# Fitting a minibinder to a BON domain-containing protein

Our target is a BON domain-containing protein from unclassified Acidobacteriota: MRKELRALFVMALLAAPYMGLPYSATAQPRENKKQRSELKYGEKLSKEVRHQLVMLPWYSVFDNLAYQVEGDKVILHGQVTRPVLKSDAESVVKSIEGVASVVNNIEVLPLSPMDDQLRRAVFRAIYGDAGLSRYSVQAVPSIHIIVKNGNVTLEGVVDNETDKNLANLRANAVPNVFSVKNNLVVVGNGK

Our starting binder is an 85-residue miniprotein: SDDEPIPNLDEDKVERIARKVLREGGVSPEDEEEIAEELMNIIRILQSKGFKLSKTQLRNILQNILKAEEIDEKRKILKRFGEEL

Structure prediction before any mutation:
Amino acid sequence: MRKELRALFVMALLAAPYMGLPYSATAQPRENKKQRSELKYGEKLSKEVRHQLVMLPWYSVFDNLAYQVEGDKVILHGQVTRPVLKSDAESVVKSIEGVASVVNNIEVLPLSPMDDQLRRAVFRAIYGDAGLSRYSVQAVPSIHIIVKNGNVTLEGVVDNETDKNLANLRANAVPNVFSVKNNLVVVGNGK
Amino acid sequence: SDDEPIPNLDEDKVERIARKVLREGGVSPEDEEEIAEELMNIIRILQSKGFKLSKTQLRNILQNILKAEEIDEKRKILKRFGEEL
Repeated sequence: MRKELRALFVMALLAAPYMGLPYSATAQPRENKKQRSELKYGEKLSKEVRHQLVMLPWYSVFDNLAYQVEGDKVILHGQVTRPVLKSDAESVVKSIEGVASVVNNIEVLPLSPMDDQLRRAVFRAIYGDAGLSRYSVQAVPSIHIIVKNGNVTLEGVVDNETDKNLANLRANAVPNVFSVKNNLVVVGNGK
Repeated sequence: SDDEPIPNLDEDKVERIARKVLREGGVSPEDEEEIAEELMNIIRILQSKGFKLSKTQLRNILQNILKAEEIDEKRKILKRFGEEL
């Protein structure tokens, strides 16, 4: 629940829980002109990193890319099925103006024909479902399916709690799935 | 443009185009059948719910299926699909 965890979800979440109590009885001392410029710069850099990562041609629903921006340093996290995606993610982020260094902690998932079969089966179970098929119209659909050794992790965002639960049910119904971890984040009205 | 909904989407035409570009892209008859059925299932669901599909969205659906099935000639197939829609 520290800064690093929130930064890792920047791609998926707006969640400005700041609206809970923007207690502005006094101006914060660190909201000087220099600090505001640094925050605005960090937000621009974060948006550009996100843009470059989602535009990678190999990036699919079977990959999960996450990142954290610390000034001019970008830390990459996630799980990918293709080694080239790990290297391409680093290369494209390094090319962004204002990025001084990149730390690449992306995991390349093991080669597994059984996991490949599970990926395709879970994809069909989720994106072929009448309640979830609308997520497939995006260039990179928002429900990501991460499979490692028969264990499924759902990553990304959905519109409501019903969709989050439905994705979990559909993934669990696939034969030979050992477990499903549901990391989907609800954005919107929260049903 | 390609982002605007297609008026009166003809499902049979979309299916014929999809099967044609898959075949011309070297996709096996077995994979062609499976991919085309998966694509048309999604399209029919979305249309039944009143979803207005654009050319871009149709390409995205096919792209996501092709990525999931690990089809090698995806770029060529998707280019032809977009051109014939």

The site combines a helical stretch of the target, bearing R120, F123, R124 and Y127, with a loop around P57 to F62 and a segment from A130 to P141. The binder meets it mainly with helices 2 and 3. Every structure and outcome here is computed, and none has been checked by experiment. Each round mutates the baseline, our best design so far.

## Helix 3 and its surroundings

We begin with N41->K, E69->Y and E73->D in the binder, which together strengthen predicted binding. At the end of helix 3, E69 has a salt bridge to target R124. Y69 replaces it with a hydrogen bond and also lies against R120, plausibly because an aromatic ring suits arginine's flat face. K41 fits closer to target G128 than asparagine does, while position 73 stays clear. We can't divide the credit, and all three enter the baseline.

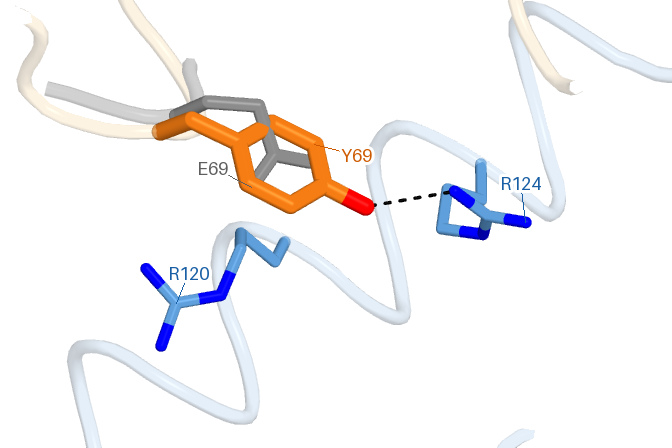
E69->Y beside target R120 and R124, with the old side chain gray, the new one orange and target residues blue. Here and below, any dashes link polar atoms that lie close in one sampled model; the discussion ignores those that don't recur across predictions.

With K49->M, N64->W and Y69->E, the predicted interaction is greatly weakened, and no reliable bound arrangement emerges. In the baseline, K49 touches target A130, N64 hydrogen-bonds to the backbone of S136 and Q138, and Y69 engages both arginines. Tryptophan may be too bulky, or the tyrosine may be missed; this round can't say. The baseline stands.

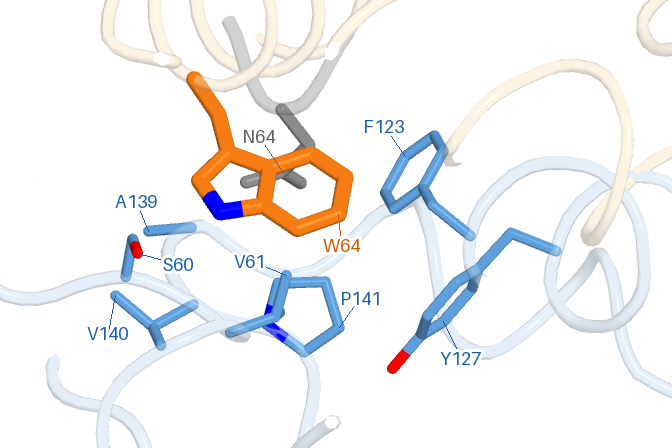
N64->W laid onto the earlier design's pose, near target V61, F123, Y127 and P141.

The prediction for R44->K with Q47->R is that binding stays about the same. Neither helix 2 position makes a lasting target contact, before or after, so that is unsurprising. We keep the baseline.

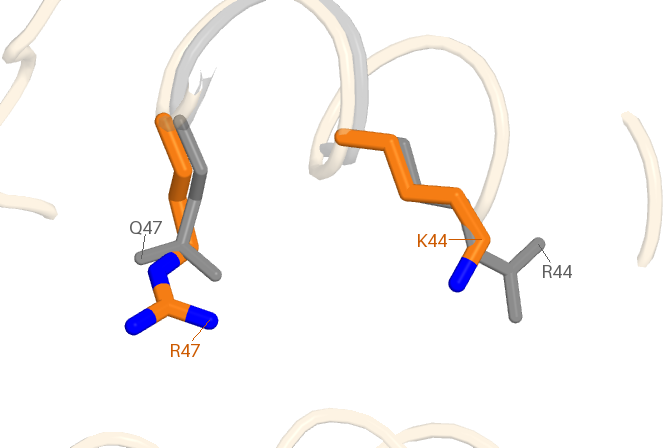
R44->K and Q47->R, with no target residue close enough to be drawn.

## The edge at helix 4

Modelled binding with K74->W improves. The binder's lysine sits near target R82, positive beside positive. Tryptophan removes that pairing and settles against target P57 and W58, rings that suit its broad face. Binder K67 and R75 gain contacts with P57 too. Charge relief and packing probably both help, and W74 is carried forward.

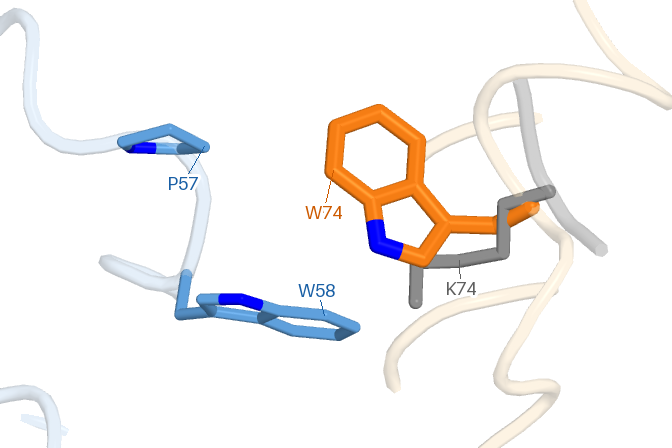
K74->W beside target P57 and W58.

## Along helices 2 and 3

Here we examine E38->Q with Q57->P, and predicted binding is essentially unaffected. Q38 still leans on target R124 but loses the salt bridge, while binder D31 gains one to R120, perhaps compensating. The binder's new proline touches target V137, just as the glutamine does. Neither mutation is kept.

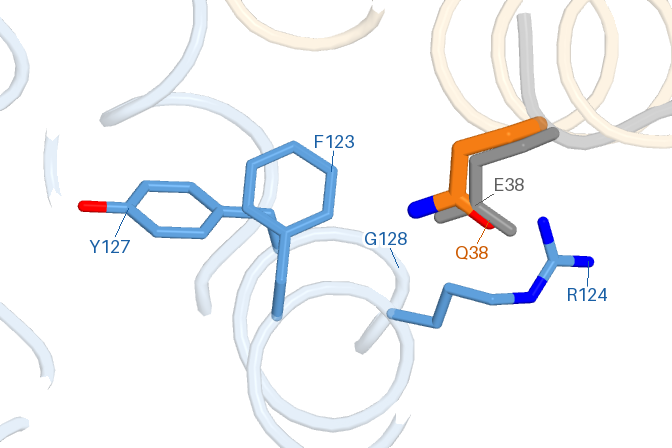
E38->Q among target F123, R124, Y127 and G128.

Together, L46->S, F51->E and A68->M weaken predicted binding. Serine gives up leucine's contact with target S133 and R134. Glutamate leaves V137, where the phenylalanine rests, and only grazes R134. Methionine keeps alanine's partners, F62 and F123, and reaches R120, but neighboring binder contacts with F123 and Y127 disappear. Lost hydrophobic cover and crowding are both plausible causes, and we discard the set.

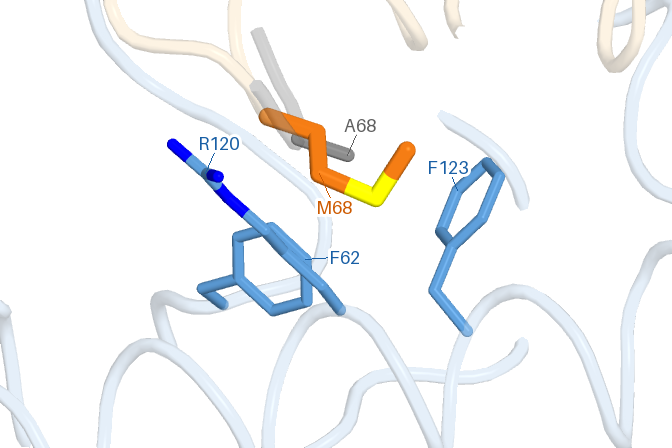
A68->M beside target F62, R120 and F123.

In the Q57->L variant, the modelled interaction is preserved. Leucine meets target V137 as glutamine does, so a greasier side chain seems to buy nothing here. The salt bridge from binder D31 to R120 reappears, again without an overall gain. The baseline stays.

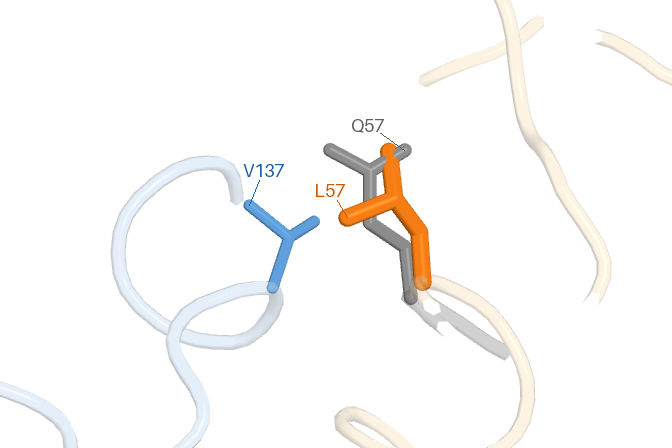
Q57->L beside target V137.

For A68->Q, the computed answer is weaker binding. Like methionine, glutamine reaches target R120 as well as F62 and F123, and again binder I42 loses Y127. K41 also leaves G128, and new contacts elsewhere don't make up the difference. I infer that a longer side chain here nudges the binder out of its fit. Alanine remains.

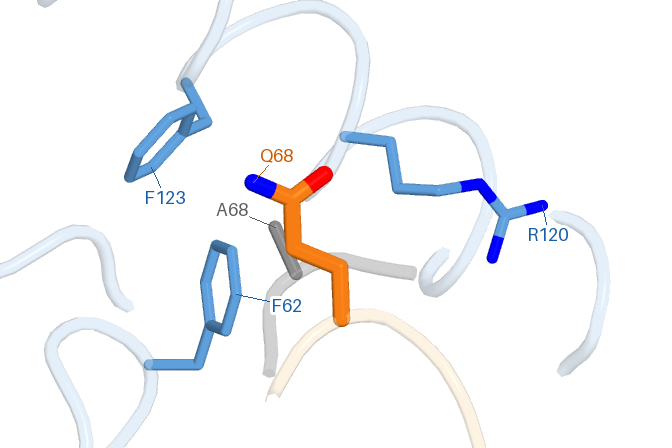
A68->Q beside target F62, R120 and F123.

Predicted binding with Q57->H and N64->L improves. Histidine simply maintains the contact with target V137. Leucine surrenders asparagine's backbone hydrogen bonds, but keeps F123 and P141 and now nestles against V61, Y127 and S136, a largely hydrophobic pocket. Binder D31 and E34 also pair with R120. Leucine is the likelier contributor, though it isn't tested alone. Both mutations join the baseline.

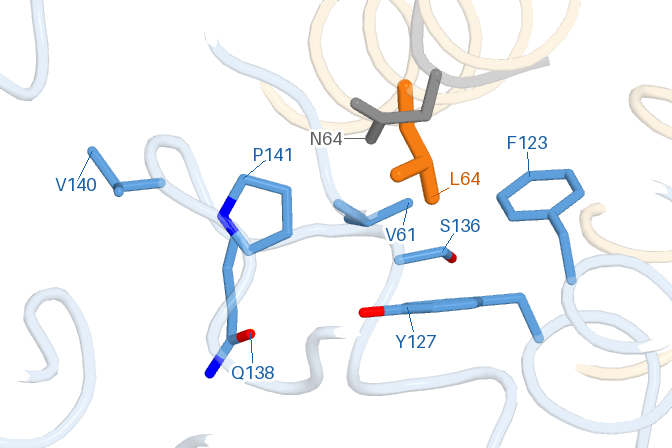
N64->L among target V61, F123, Y127, S136 and P141.

Now take E38->S with D72->H, which leave predicted binding about level. Serine loses the salt bridge to target R124 and hardly reaches it, and histidine, in the loop after helix 3, only brushes W58, which aspartate rests against. Binder E34 loses its bridge to R120 too. These contacts appear dispensable, but we gain nothing and keep the baseline.

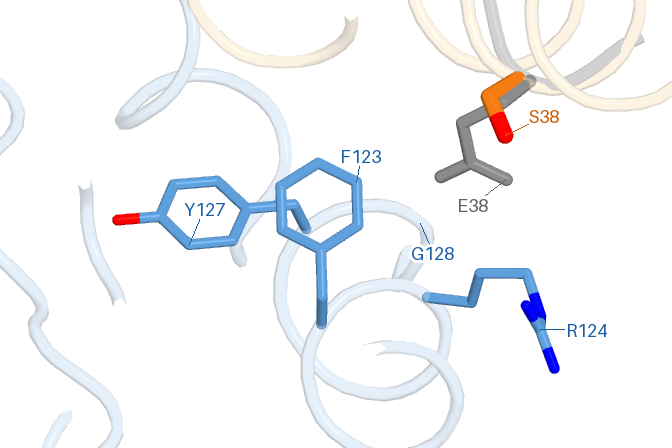
E38->S near target F123, R124, Y127 and G128.

The binder mutation I65->V leaves modelled binding much as it is. The shorter valine nearly loses isoleucine's contact with target F123, perhaps tolerable because binder L64 and A68 also cover that ring. We stay with isoleucine.

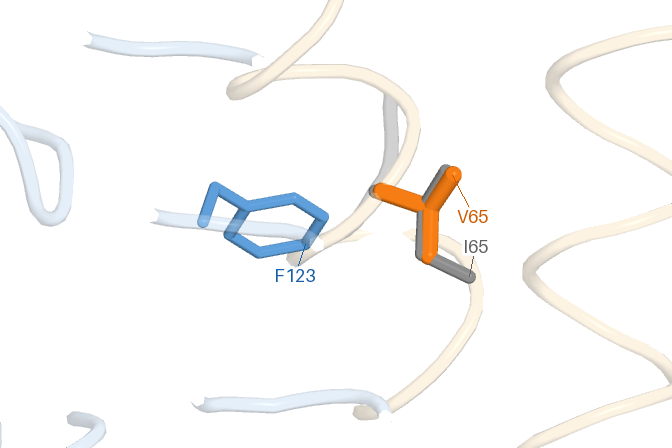
I65->V beside target F123.

## The loops and their neighbors

With D72->E, the predicted interaction is maintained. The longer acid still touches target W58 and adds a salt bridge to R82. Why no gain? The contacts don't tell us, although exposed charge pairs often repay little more than the cost of shedding water. D72 stays.

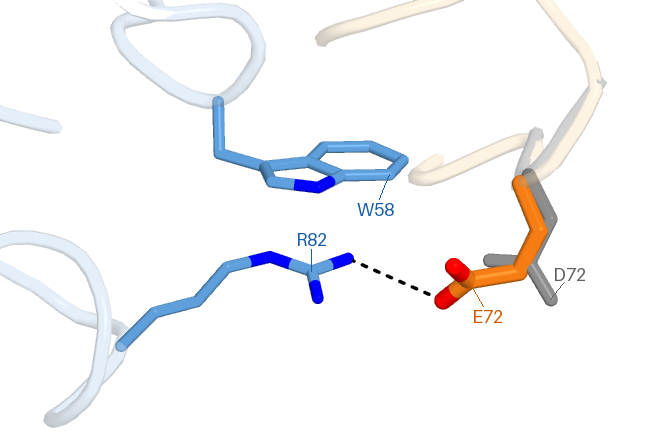
D72->E beside target W58 and R82.

The expectation for F51->W, N60->D and K67->A is much weaker binding. Tryptophan keeps target V137 and adds R134. Aspartate, however, loses asparagine's hydrogen bond to the V137 backbone and its contacts with Q138 and A139. Alanine loses lysine's bonds to the backbone of P57 and Y59, and helix 4's hold on P57 loosens. Neither of these two new side chains can donate a hydrogen bond, a likely explanation, though no mutation is isolated. We keep none.

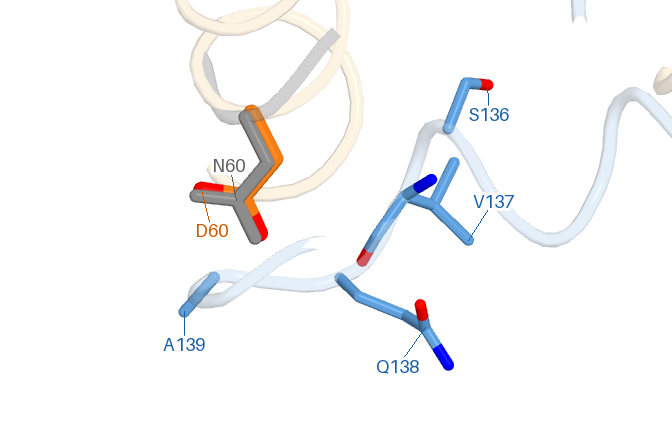
N60->D beside target S136, V137, Q138 and A139.

Modelled binding with Y69->E worsens sharply, leaving no dependable placement on the target. The mutation removes the ring that lies against R120 and hydrogen-bonds to R124, and it could alone account for the second round's result. Yet the starting design does dock with E69, so the dependence on tyrosine may reflect the other mutations since adopted. Y69 stays.

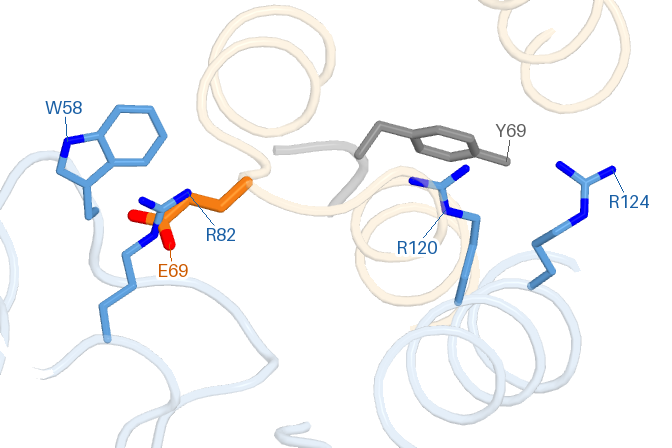
Y69->E laid onto the earlier design's pose, with target W58, R82, R120 and R124.

Here we look at R75->Q, and predicted binding is little affected. Glutamine only skims target P57, where arginine lies against it. That helix 4 contact seems secondary, and the baseline stands.

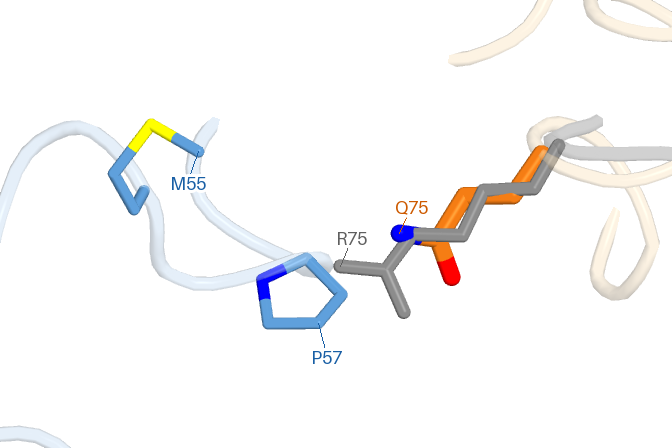
R75->Q near target M55 and P57.

## What this target wants

Our best design carries N41->K, Q57->H, N64->L, E69->Y, E73->D and K74->W. Its interface is confidently modelled, and its predicted binding is far better than the starting design's: SDDEPIPNLDEDKVERIARKVLREGGVSPEDEEEIAEELMKIIRILQSKGFKLSKTHLRNILQLILKAYEIDDWRKILKRFGEEL

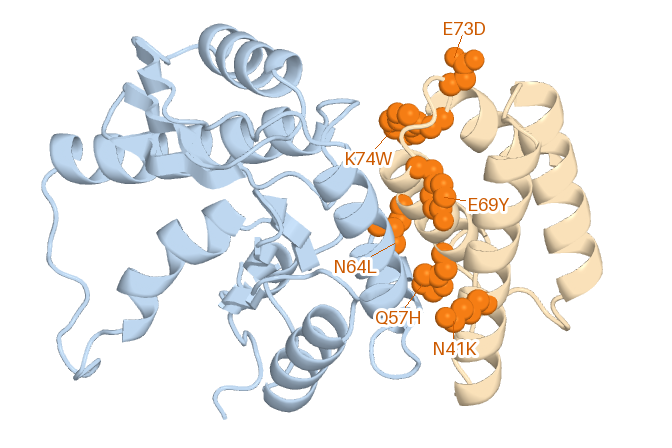
The whole final complex, target pale blue and binder pale orange, with side chains that differ from the start as orange spheres.

The predictions favor tyrosine at binder position 69, against target R120 and R124, and tryptophan at 74, against P57. They favor a small alanine at 68, beside F62 and F123, and probably a medium hydrophobic residue such as leucine at 64, in the pocket by V61, F123 and Y127.

On evidence from grouped mutations, they also favor keeping the binder's hydrogen-bond donors N60 and K67, which hold the target's backbone, and hydrophobic L46 and F51 along S133 to V137. Binder positions 38, 44, 47, 57, 65, 72 and 75 tolerate the substitutions tried, and adding a salt bridge is no guarantee of progress.

What the predictions suggest avoiding is glutamate at 69 in this background, a long side chain at 68, and lysine at 74 beside the target's R82.